# Nanobody variants against an ABM domain-containing protein

The target is an ABM domain-containing protein from Bacillaceae.

Target sequence: MLIIHAKSFVKPEFKEEYLEKVNVMIAGSRKEEGNVSYSLFQDTENENAFMMVEVWRDAEAVALHEKSDHFVQFVTNAKEFFSAPLELKVFAGEEAKLS

Starting nanobody, numbered sequentially along the chain: EVQLLESGGGEVQPGGSLRLSCAASGFTYLPPYASWYRQAPGKQREWVSIIYLLGETDYAESVKGRFTISRDNAKNTLYLQMSSLRAEDTAVYYCARAYFPVGDGDEDGFDYWGQGTLVTVKP

Computed backbone of the complex, before any changes:
Amino acid sequence: MLIIHAKSFVKPEFKEEYLEKVNVMIAGSRKEEGNVSYSLFQDTENENAFMMVEVWRDAEAVALHEKSDHFVQFVTNAKEFFSAPLELKVFAGEEAKLS
Amino acid sequence: EVQLLESGGGEVQPGGSLRLSCAASGFTYLPPYASWYRQAPGKQREWVSIIYLLGETDYAESVKGRFTISRDNAKNTLYLQMSSLRAEDTAVYYCARAYFPVGDGDEDGFDYWGQGTLVTVKP
């Protein structure tokens, strides 16, 4: 499994539009067969910072996501929303068993 | 002071090969999406190839099977291996990097560009 943390810093004046557009991307991403989960979180200490937490089956699933219409449409407009460069981290592993 | 620096350009005969390099420096977070573009004299800059977040690649139809994009993350360097070169491949080649993927033909999505390296394929 691959886990992606994509931290975004959004300009306050674009926050509503960002949330509208990112919700479209979230809905599309969750329909992809290789997607395990796709959720957006807001930083409680910075209301303009958001983290997309994504879980994908493998690298091929991530590659298909990056070519999808919903992703491409989002990233075409995304440059205007952000006040700082995107922070990306990718982790490889499996969910640990609890017990 | 972030920088992208291309090298490896030069003159080559038709059918020849060249390897271009693009060294990245000064980045706190290296932009993971990397691409090659080229501009022939008197023409608009055109997309050549891209490498995605986890290493998947794509190519302009005109270079498929002849060019290979790759990267060395330990050296923060992007490569373009060019083979079976033709006169129409003569251009200044630019590397570009972004934090988001950029589709072919959408060069405005890249925030970081090198200064270019000239490739000349002799007649």
């Amino acid at each position: 499994m691959l886990i992606i943390h994509a931290k975004s810093f959004v300009k306050p004046e674009f926050k509503e539009e960002y949330l509208e557009k990112v919700n479209v991307m979230i809905a599309g991403s969750r329909k992809e067969e290789g997607n395990v989960s796709y959720s957006l979180f807001q930083d409680t200490e910075n209301e303009n910072a958001f983290m997309m937490v994504e879980v994908w089956r493998d690298a091929e699933a991530v590659a298909l996501h990056e070519k999808s219409d919903h992703f491409v449409q989002f990233v075409t407009n995304a440059k205007e929303f952000f006040s700082a460069p995107l922070e990306l981290k990718v982790f490889a592993g499996e969910e640990a068993k609890l017990s | 002071e972030v920088q992208l620096l291309e090298s490896g350009g030069g003159e080559v005969q038709p059918g020849g090969s060249l390897r271009l390099s693009c060294a990245a420096s000064g980045f706190t977070y290296l932009p993971p999406y990397a691409s090659w573009y080229r501009q022939a004299p008197g023409k608009q800059r055109e997309w050549v190839s891209i490498i995605y977040l986890l290493g998947e690649t794509d190519y302009a139809e005109s270079v498929k099977g002849r060019f290979t994009i790759s990267r060395d993350n330990a050296k923060n360097t992007l490569y373009l291996q060019m083979s079976s070169l033709r006169a129409e491949d003569t251009a200044v080649y630019y590397c570009a990097r972004a934090y988001f993927p950029v589709g072919d033909g959408d060069e405005d999505g890249f925030d970081y560009w090198g200064q270019g390296t000239l490739v000349t394929v002799k007649p």

All structures and binding effects described here are computed rather than measured.

1. In the starting binder, Leu53 in CDR2 rests against target Val90, and its backbone hydrogen-bonds to target Glu66. What is the expected outcome of L53Y relative to this parent sequence? Binding is likely much impaired. The variant cannot be placed reliably on the target, so its contacts are unknown, but a rigid aromatic ring may fit poorly where leucine sits.

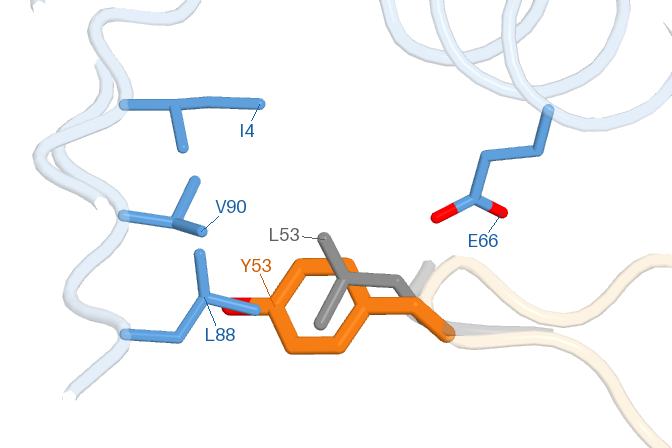
L53Y, with the old side chain in gray, the new one in orange, and target Ile4, Glu66, Leu88 and Val90 in blue. Only one of the repeated predictions is pictured each time, with dashes for its possible hydrogen bonds; a bond that most other predictions lack is treated as absent in the text.

2. Would you expect L53V, which shortens the same leucine beside target Val90, to loosen the binder's hold? Yes, the predicted hold loosens greatly. Again no dependable bound arrangement emerges. Since both a larger and a smaller residue fare badly, the site probably suits leucine's particular length and shape.

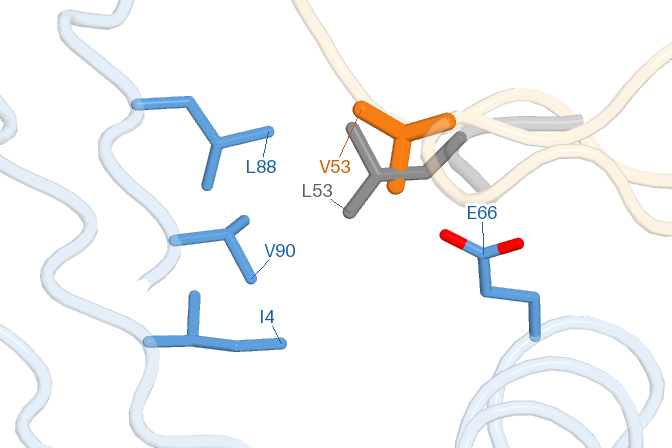
L53V beside target Ile4, Glu66, Leu88 and Val90.

3. Binder Tyr52 in CDR2 lies against target Glu66 and Lys67. Does Y52K make the association less stable? Yes, the modelled association is less stable. Lys52 only grazes target Glu66, and binder Leu53 loses its backbone hydrogen bond. Binder Glu56 leaves target Ala63 and sits near the like charge of Glu66. The ring may help position this whole loop.

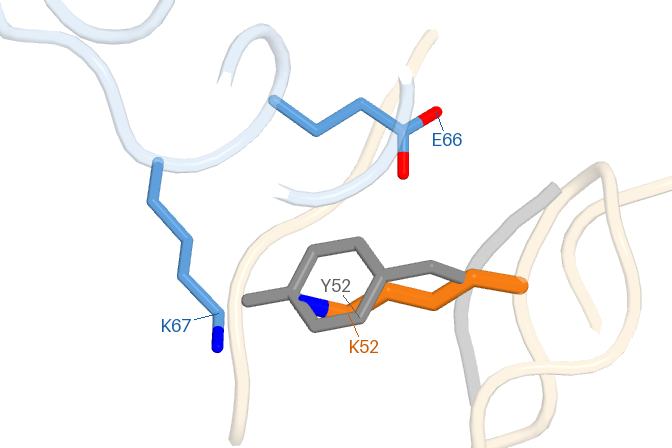
Y52K with target Glu66 and Lys67.

4. Binder Asp58 in CDR2 has no lasting contact with the target. Is D58N likely to make the binder stickier? No, it is likely less sticky. Asn58 also finds no partner, and binder Tyr33 no longer presses against target Glu66. The negative charge may matter at a distance, but the contacts offer no clear explanation.

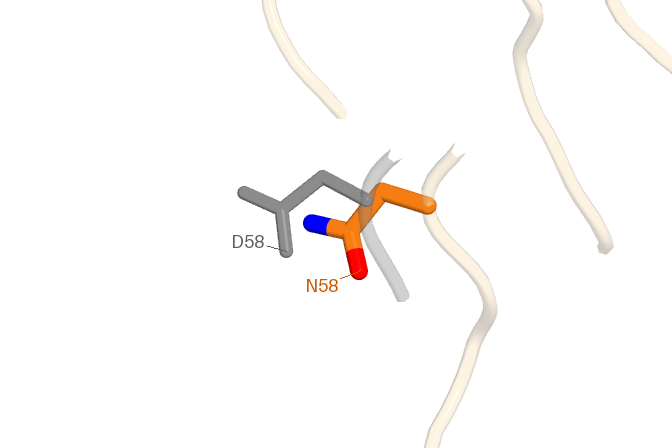
D58N, with no target residue near enough to be drawn.

5. Binder Tyr99 in CDR3 covers Pro85 and Leu86 in a target loop. How is Y99L expected to compare with the parent sequence? Binding is likely comparable. Leu99 keeps the contact with Pro85 but not Leu86, suggesting that a smaller nonpolar surface suffices here. The change is not carried forward.

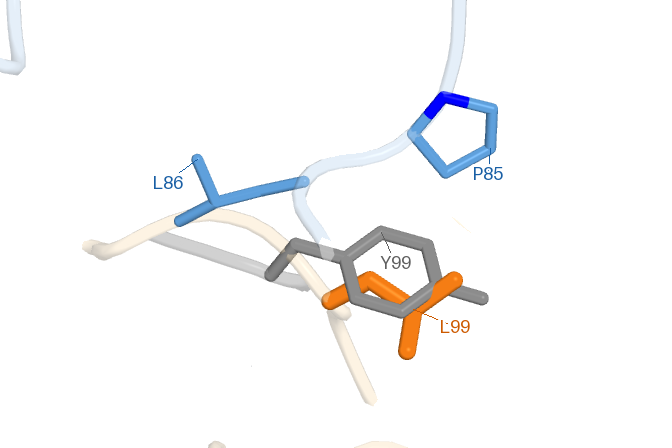
Y99L next to target Pro85 and Leu86.

6. Binder Tyr33 in CDR1 leans on target Glu66 and hydrogen-bonds to it. Would you expect Y33F to loosen the hold? No, the predicted hold is about the same. Lacking the hydroxyl, Phe33 settles against target Leu88. Binder Leu54 gains contact with target Leu2, while binder Glu56 loses its salt bridge to target Lys67. Nonpolar gains may offset polar losses, and the parent sequence keeps Tyr33.

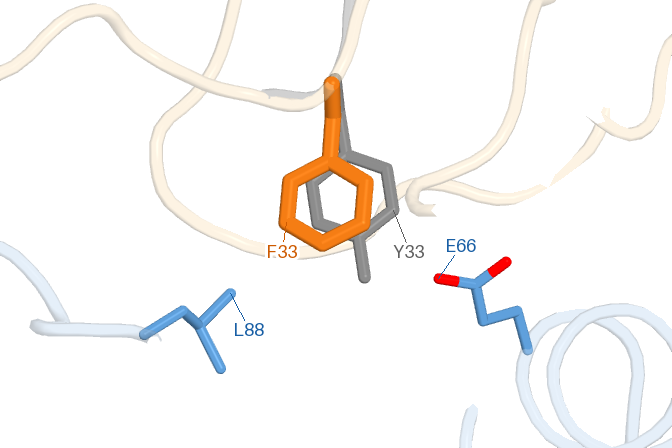
Y33F with target Glu66 and Leu88.

7. Binder Phe100 in CDR3 nestles among target Val75, Phe82 and Leu86. Does F100N make the association less stable? No, computed stability is about the same. Asn100 hydrogen-bonds to the backbone of Leu86, and binder Pro101 now meets Val75 and Leu86. These gains may compensate for the missing ring and for lost packing of binder Tyr33 against target Glu66 and binder Tyr99 against Leu86. The parent sequence retains Phe100.

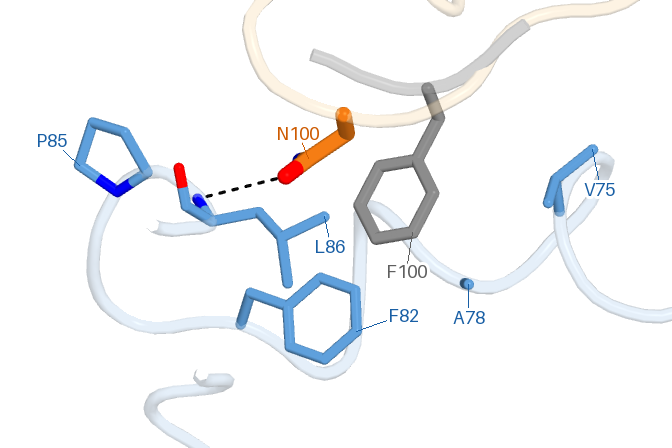
F100N among target Val75, Ala78, Phe82, Pro85 and Leu86.

8. Binder Leu54 in CDR2 touches Ala59 and Val62 on a target helix. Is L54F likely to make the binder stickier? No, it is likely less sticky, and its position on the target becomes uncertain. Both residues are hydrophobic, so the difficulty may be the bulk and flatness of the ring.

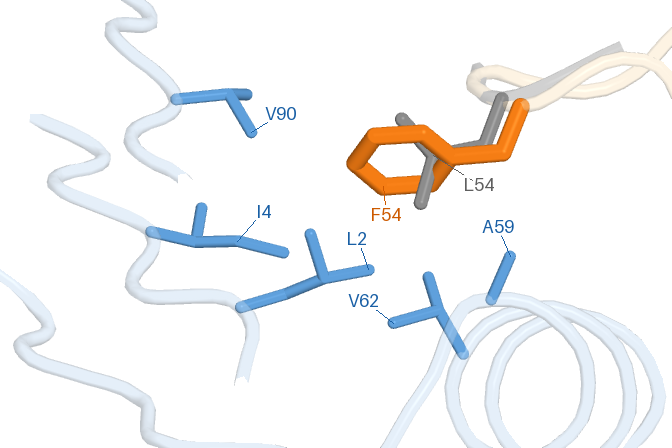
L54F near target Leu2, Ile4, Ala59, Val62 and Val90.

9. Binder Gly103 in CDR3 makes no persistent target contact. What is the expected outcome of G103Y? Binding is likely improved, and the change enters the parent sequence. Tyr103 lies against the helical target residues Val72 and Val75 and hydrogen-bonds to the backbone of target Glu66. Tyrosine probably suits this spot because its ring covers nonpolar surface while its hydroxyl reaches a polar partner.

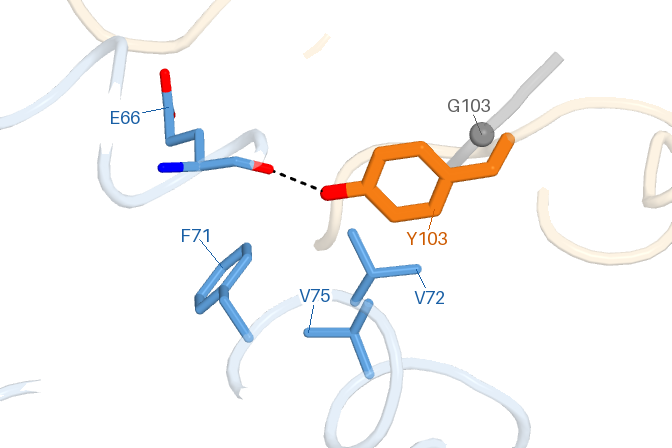
G103Y with target Glu66, Phe71, Val72 and Val75.

10. With Tyr103 in place, binder Leu53 still makes its backbone hydrogen bond to target Glu66. Would you expect L53Y to loosen the hold in this setting? Yes, the predicted hold loosens. Tyr53 contacts Leu88 and Val90 on a target strand, but the hydrogen bond disappears. Accommodating the ring may pull the binder's backbone away from Glu66.

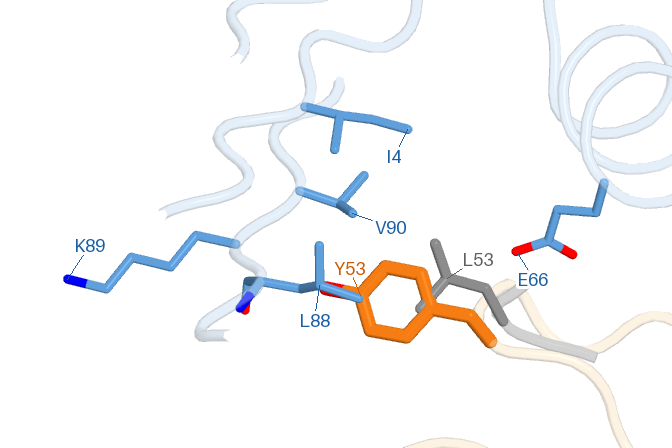
L53Y beside target Ile4, Glu66, Leu88, Lys89 and Val90.

11. Binder Asp108 in CDR3 now only brushes target Lys79. Does D108Q make the association less stable? No, modelled stability stays about the same. Gln108 makes a backbone hydrogen bond to Lys79, as aspartate does in the starting design. Such a bond needs no particular side chain, which may explain the tolerance. The change is not kept.

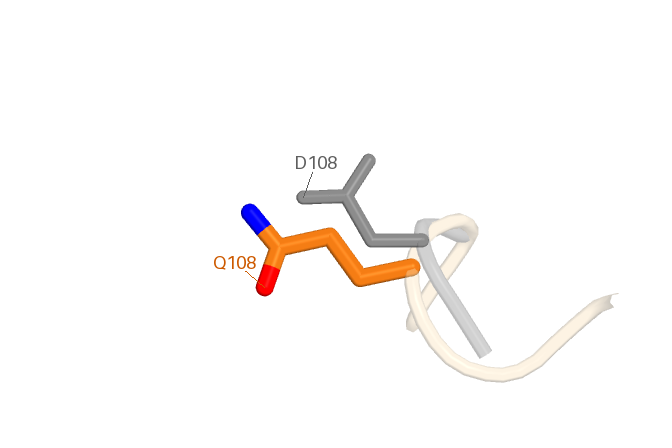
D108Q, with no target residue close enough to appear.

12. Binder Phe110 in CDR3 makes glancing contact with target Lys79. Is F110W likely to make the binder stickier? Yes, it is likely stickier, and Trp110 joins Tyr103 in the parent sequence. Tryptophan also just skims Lys79, so the contacts do not explain the gain. The larger ring might steady the conformation of CDR3.

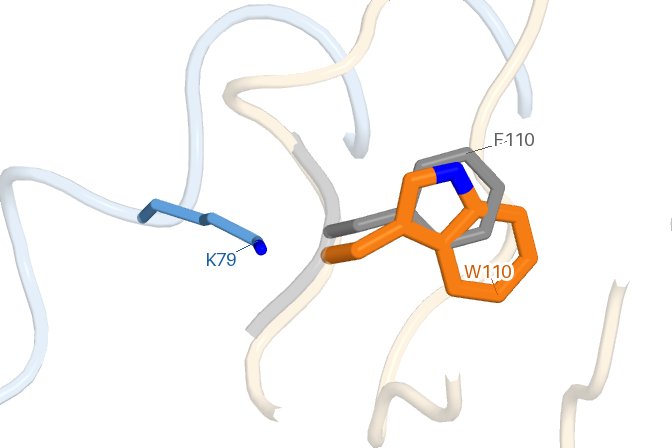
F110W near target Lys79.

13. Binder Phe100 still sits among target Val75, Phe82 and Leu86. How is F100S expected to compare with the parent sequence? Binding is likely impaired. Ser100 keeps contact only with Val75. Asparagine, tolerated in an earlier parent sequence, replaces the ring's packing with a hydrogen bond to the target backbone, and serine may be too short to do likewise.

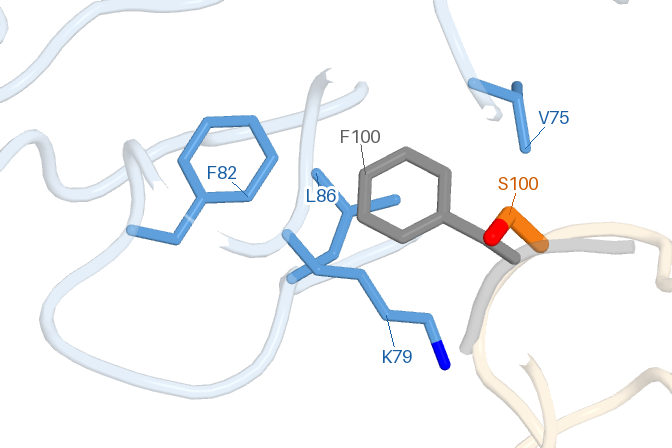
F100S with target Val75, Lys79, Phe82 and Leu86.

14. Binder Leu53 now spans target Leu88 and Val90 while keeping its backbone hydrogen bond to target Glu66. Would you expect L53V to loosen the hold here? Yes, the computed hold loosens. Val53 retains only the Leu88 contact. Being shorter and branched nearer the backbone, valine probably cannot reach Val90 or preserve the geometry of the hydrogen bond.

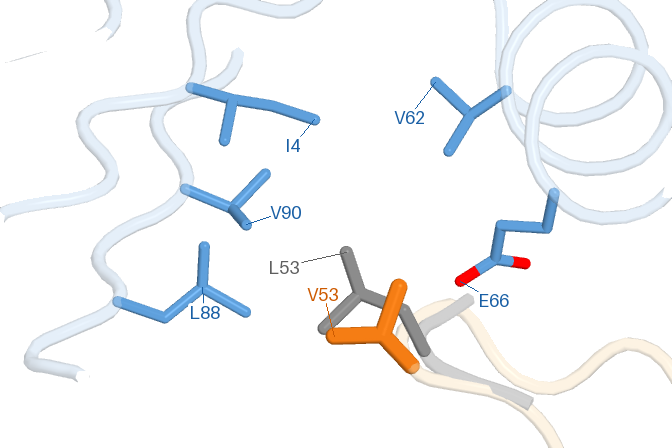
L53V among target Ile4, Val62, Glu66, Leu88 and Val90.

15. Binder Tyr103 covers target Val72 and Val75 and hydrogen-bonds to the backbone of target Glu66. Does Y103I make the association less stable? Yes, it is predicted to be less stable. Ile103 still meets the valines, but its side chain cannot form the hydrogen bond. This suggests that tyrosine's hydroxyl, perhaps with its ring shape, adds something beyond hydrophobic contact.

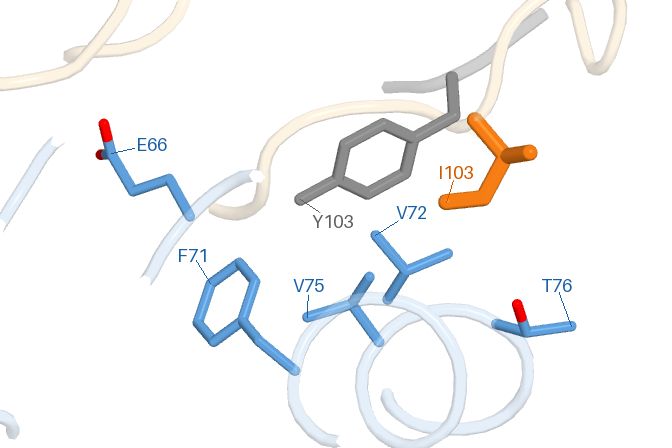
Y103I with target Glu66, Phe71, Val72, Val75 and Thr76.

16. In the current parent sequence, Glu56 in CDR2 rests against target Ala63. Is E56S likely to make the binder stickier? Yes, it is likely stickier, and the change is carried forward. Ser56 only lightly meets target Ala63 and Glu66, but binder Asp58 gains a salt bridge with target Lys67. A small neutral residue may make room for that pairing while easing repulsion near Glu66.

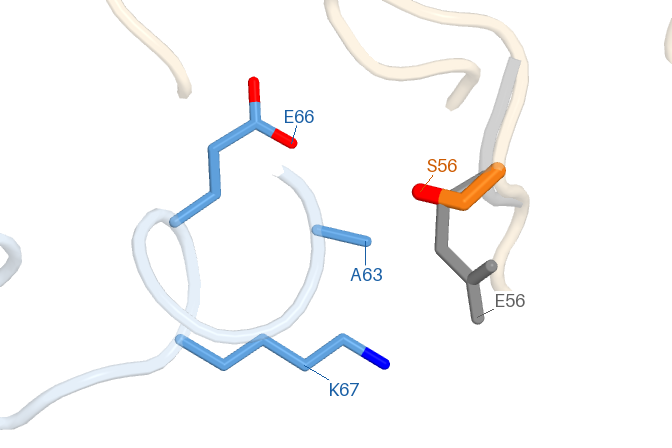
E56S beside target Ala63, Glu66 and Lys67.

17. Binder Asp111 in CDR3 forms a salt bridge with target Lys79. What is the expected outcome of D111G? Binding is likely impaired. Gly111 has no stable target contact, binder Gly109 loses its backbone hydrogen bond to Lys79, and binder Leu53 parts from target Leu88. Binder Asp106 pairs with Lys79 instead and binder Leu54 reaches target Val90, but these apparently fall short. Glycine may also leave the loop too flexible.

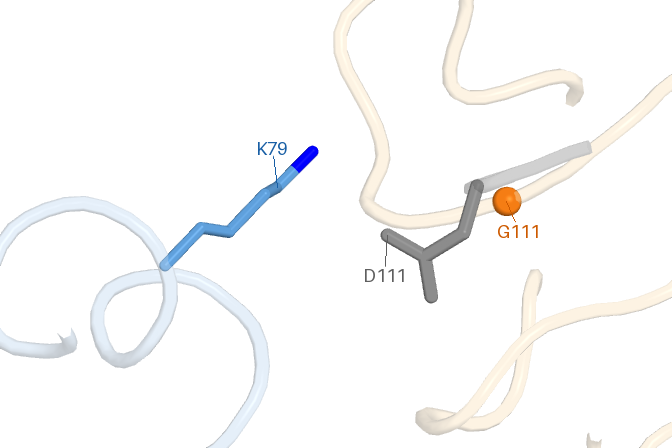
D111G with target Lys79.

The best design in the series is G103Y+F110W+E56S, which is predicted to bind far better than the start and has a confidently modelled interface.

Final sequence: EVQLLESGGGEVQPGGSLRLSCAASGFTYLPPYASWYRQAPGKQREWVSIIYLLGSTDYAESVKGRFTISRDNAKNTLYLQMSSLRAEDTAVYYCARAYFPVYDGDEDGWDYWGQGTLVTVKP

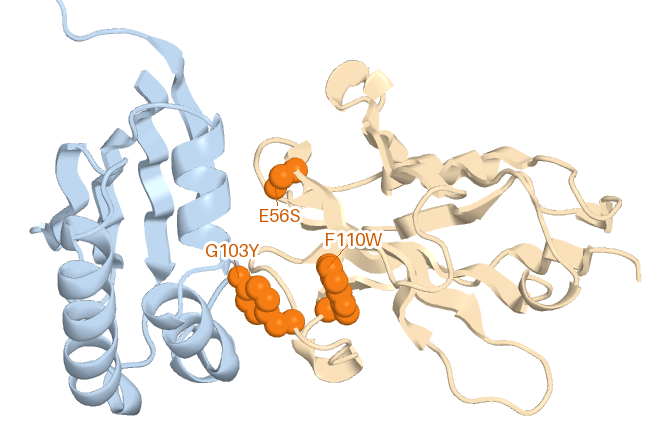
The final complex, with the target in pale blue, the binder in pale orange and the side chains of G103Y+F110W+E56S as orange spheres.

In CDR2, the predictions favor leucine at binder positions 53 and 54. Leu53 meets target Leu88 and Val90 while its backbone bonds to Glu66, and Leu54 meets target Ala59 and Val62. They also favor binder Tyr52 against target Glu66 and Lys67, a small neutral residue at 56, and Asp58 to pair with Lys67.

In CDR3, they favor Tyr103, which combines nonpolar contact at target Val72 and Val75 with a hydrogen bond, and Asp111 opposite target Lys79. Binder Trp110 is preferred for reasons the contacts leave unclear. Position 100 appears to need either a ring that covers the hydrophobic patch around target Phe82 or a polar group that reaches the backbone of target Leu86. Binder positions 33, 99 and 108 each tolerate the replacement tried.

The predictions argue against tyrosine or valine at binder position 53, phenylalanine at 54, lysine at 52, serine at 100, isoleucine at 103, and removing the negative charge at 58 or 111.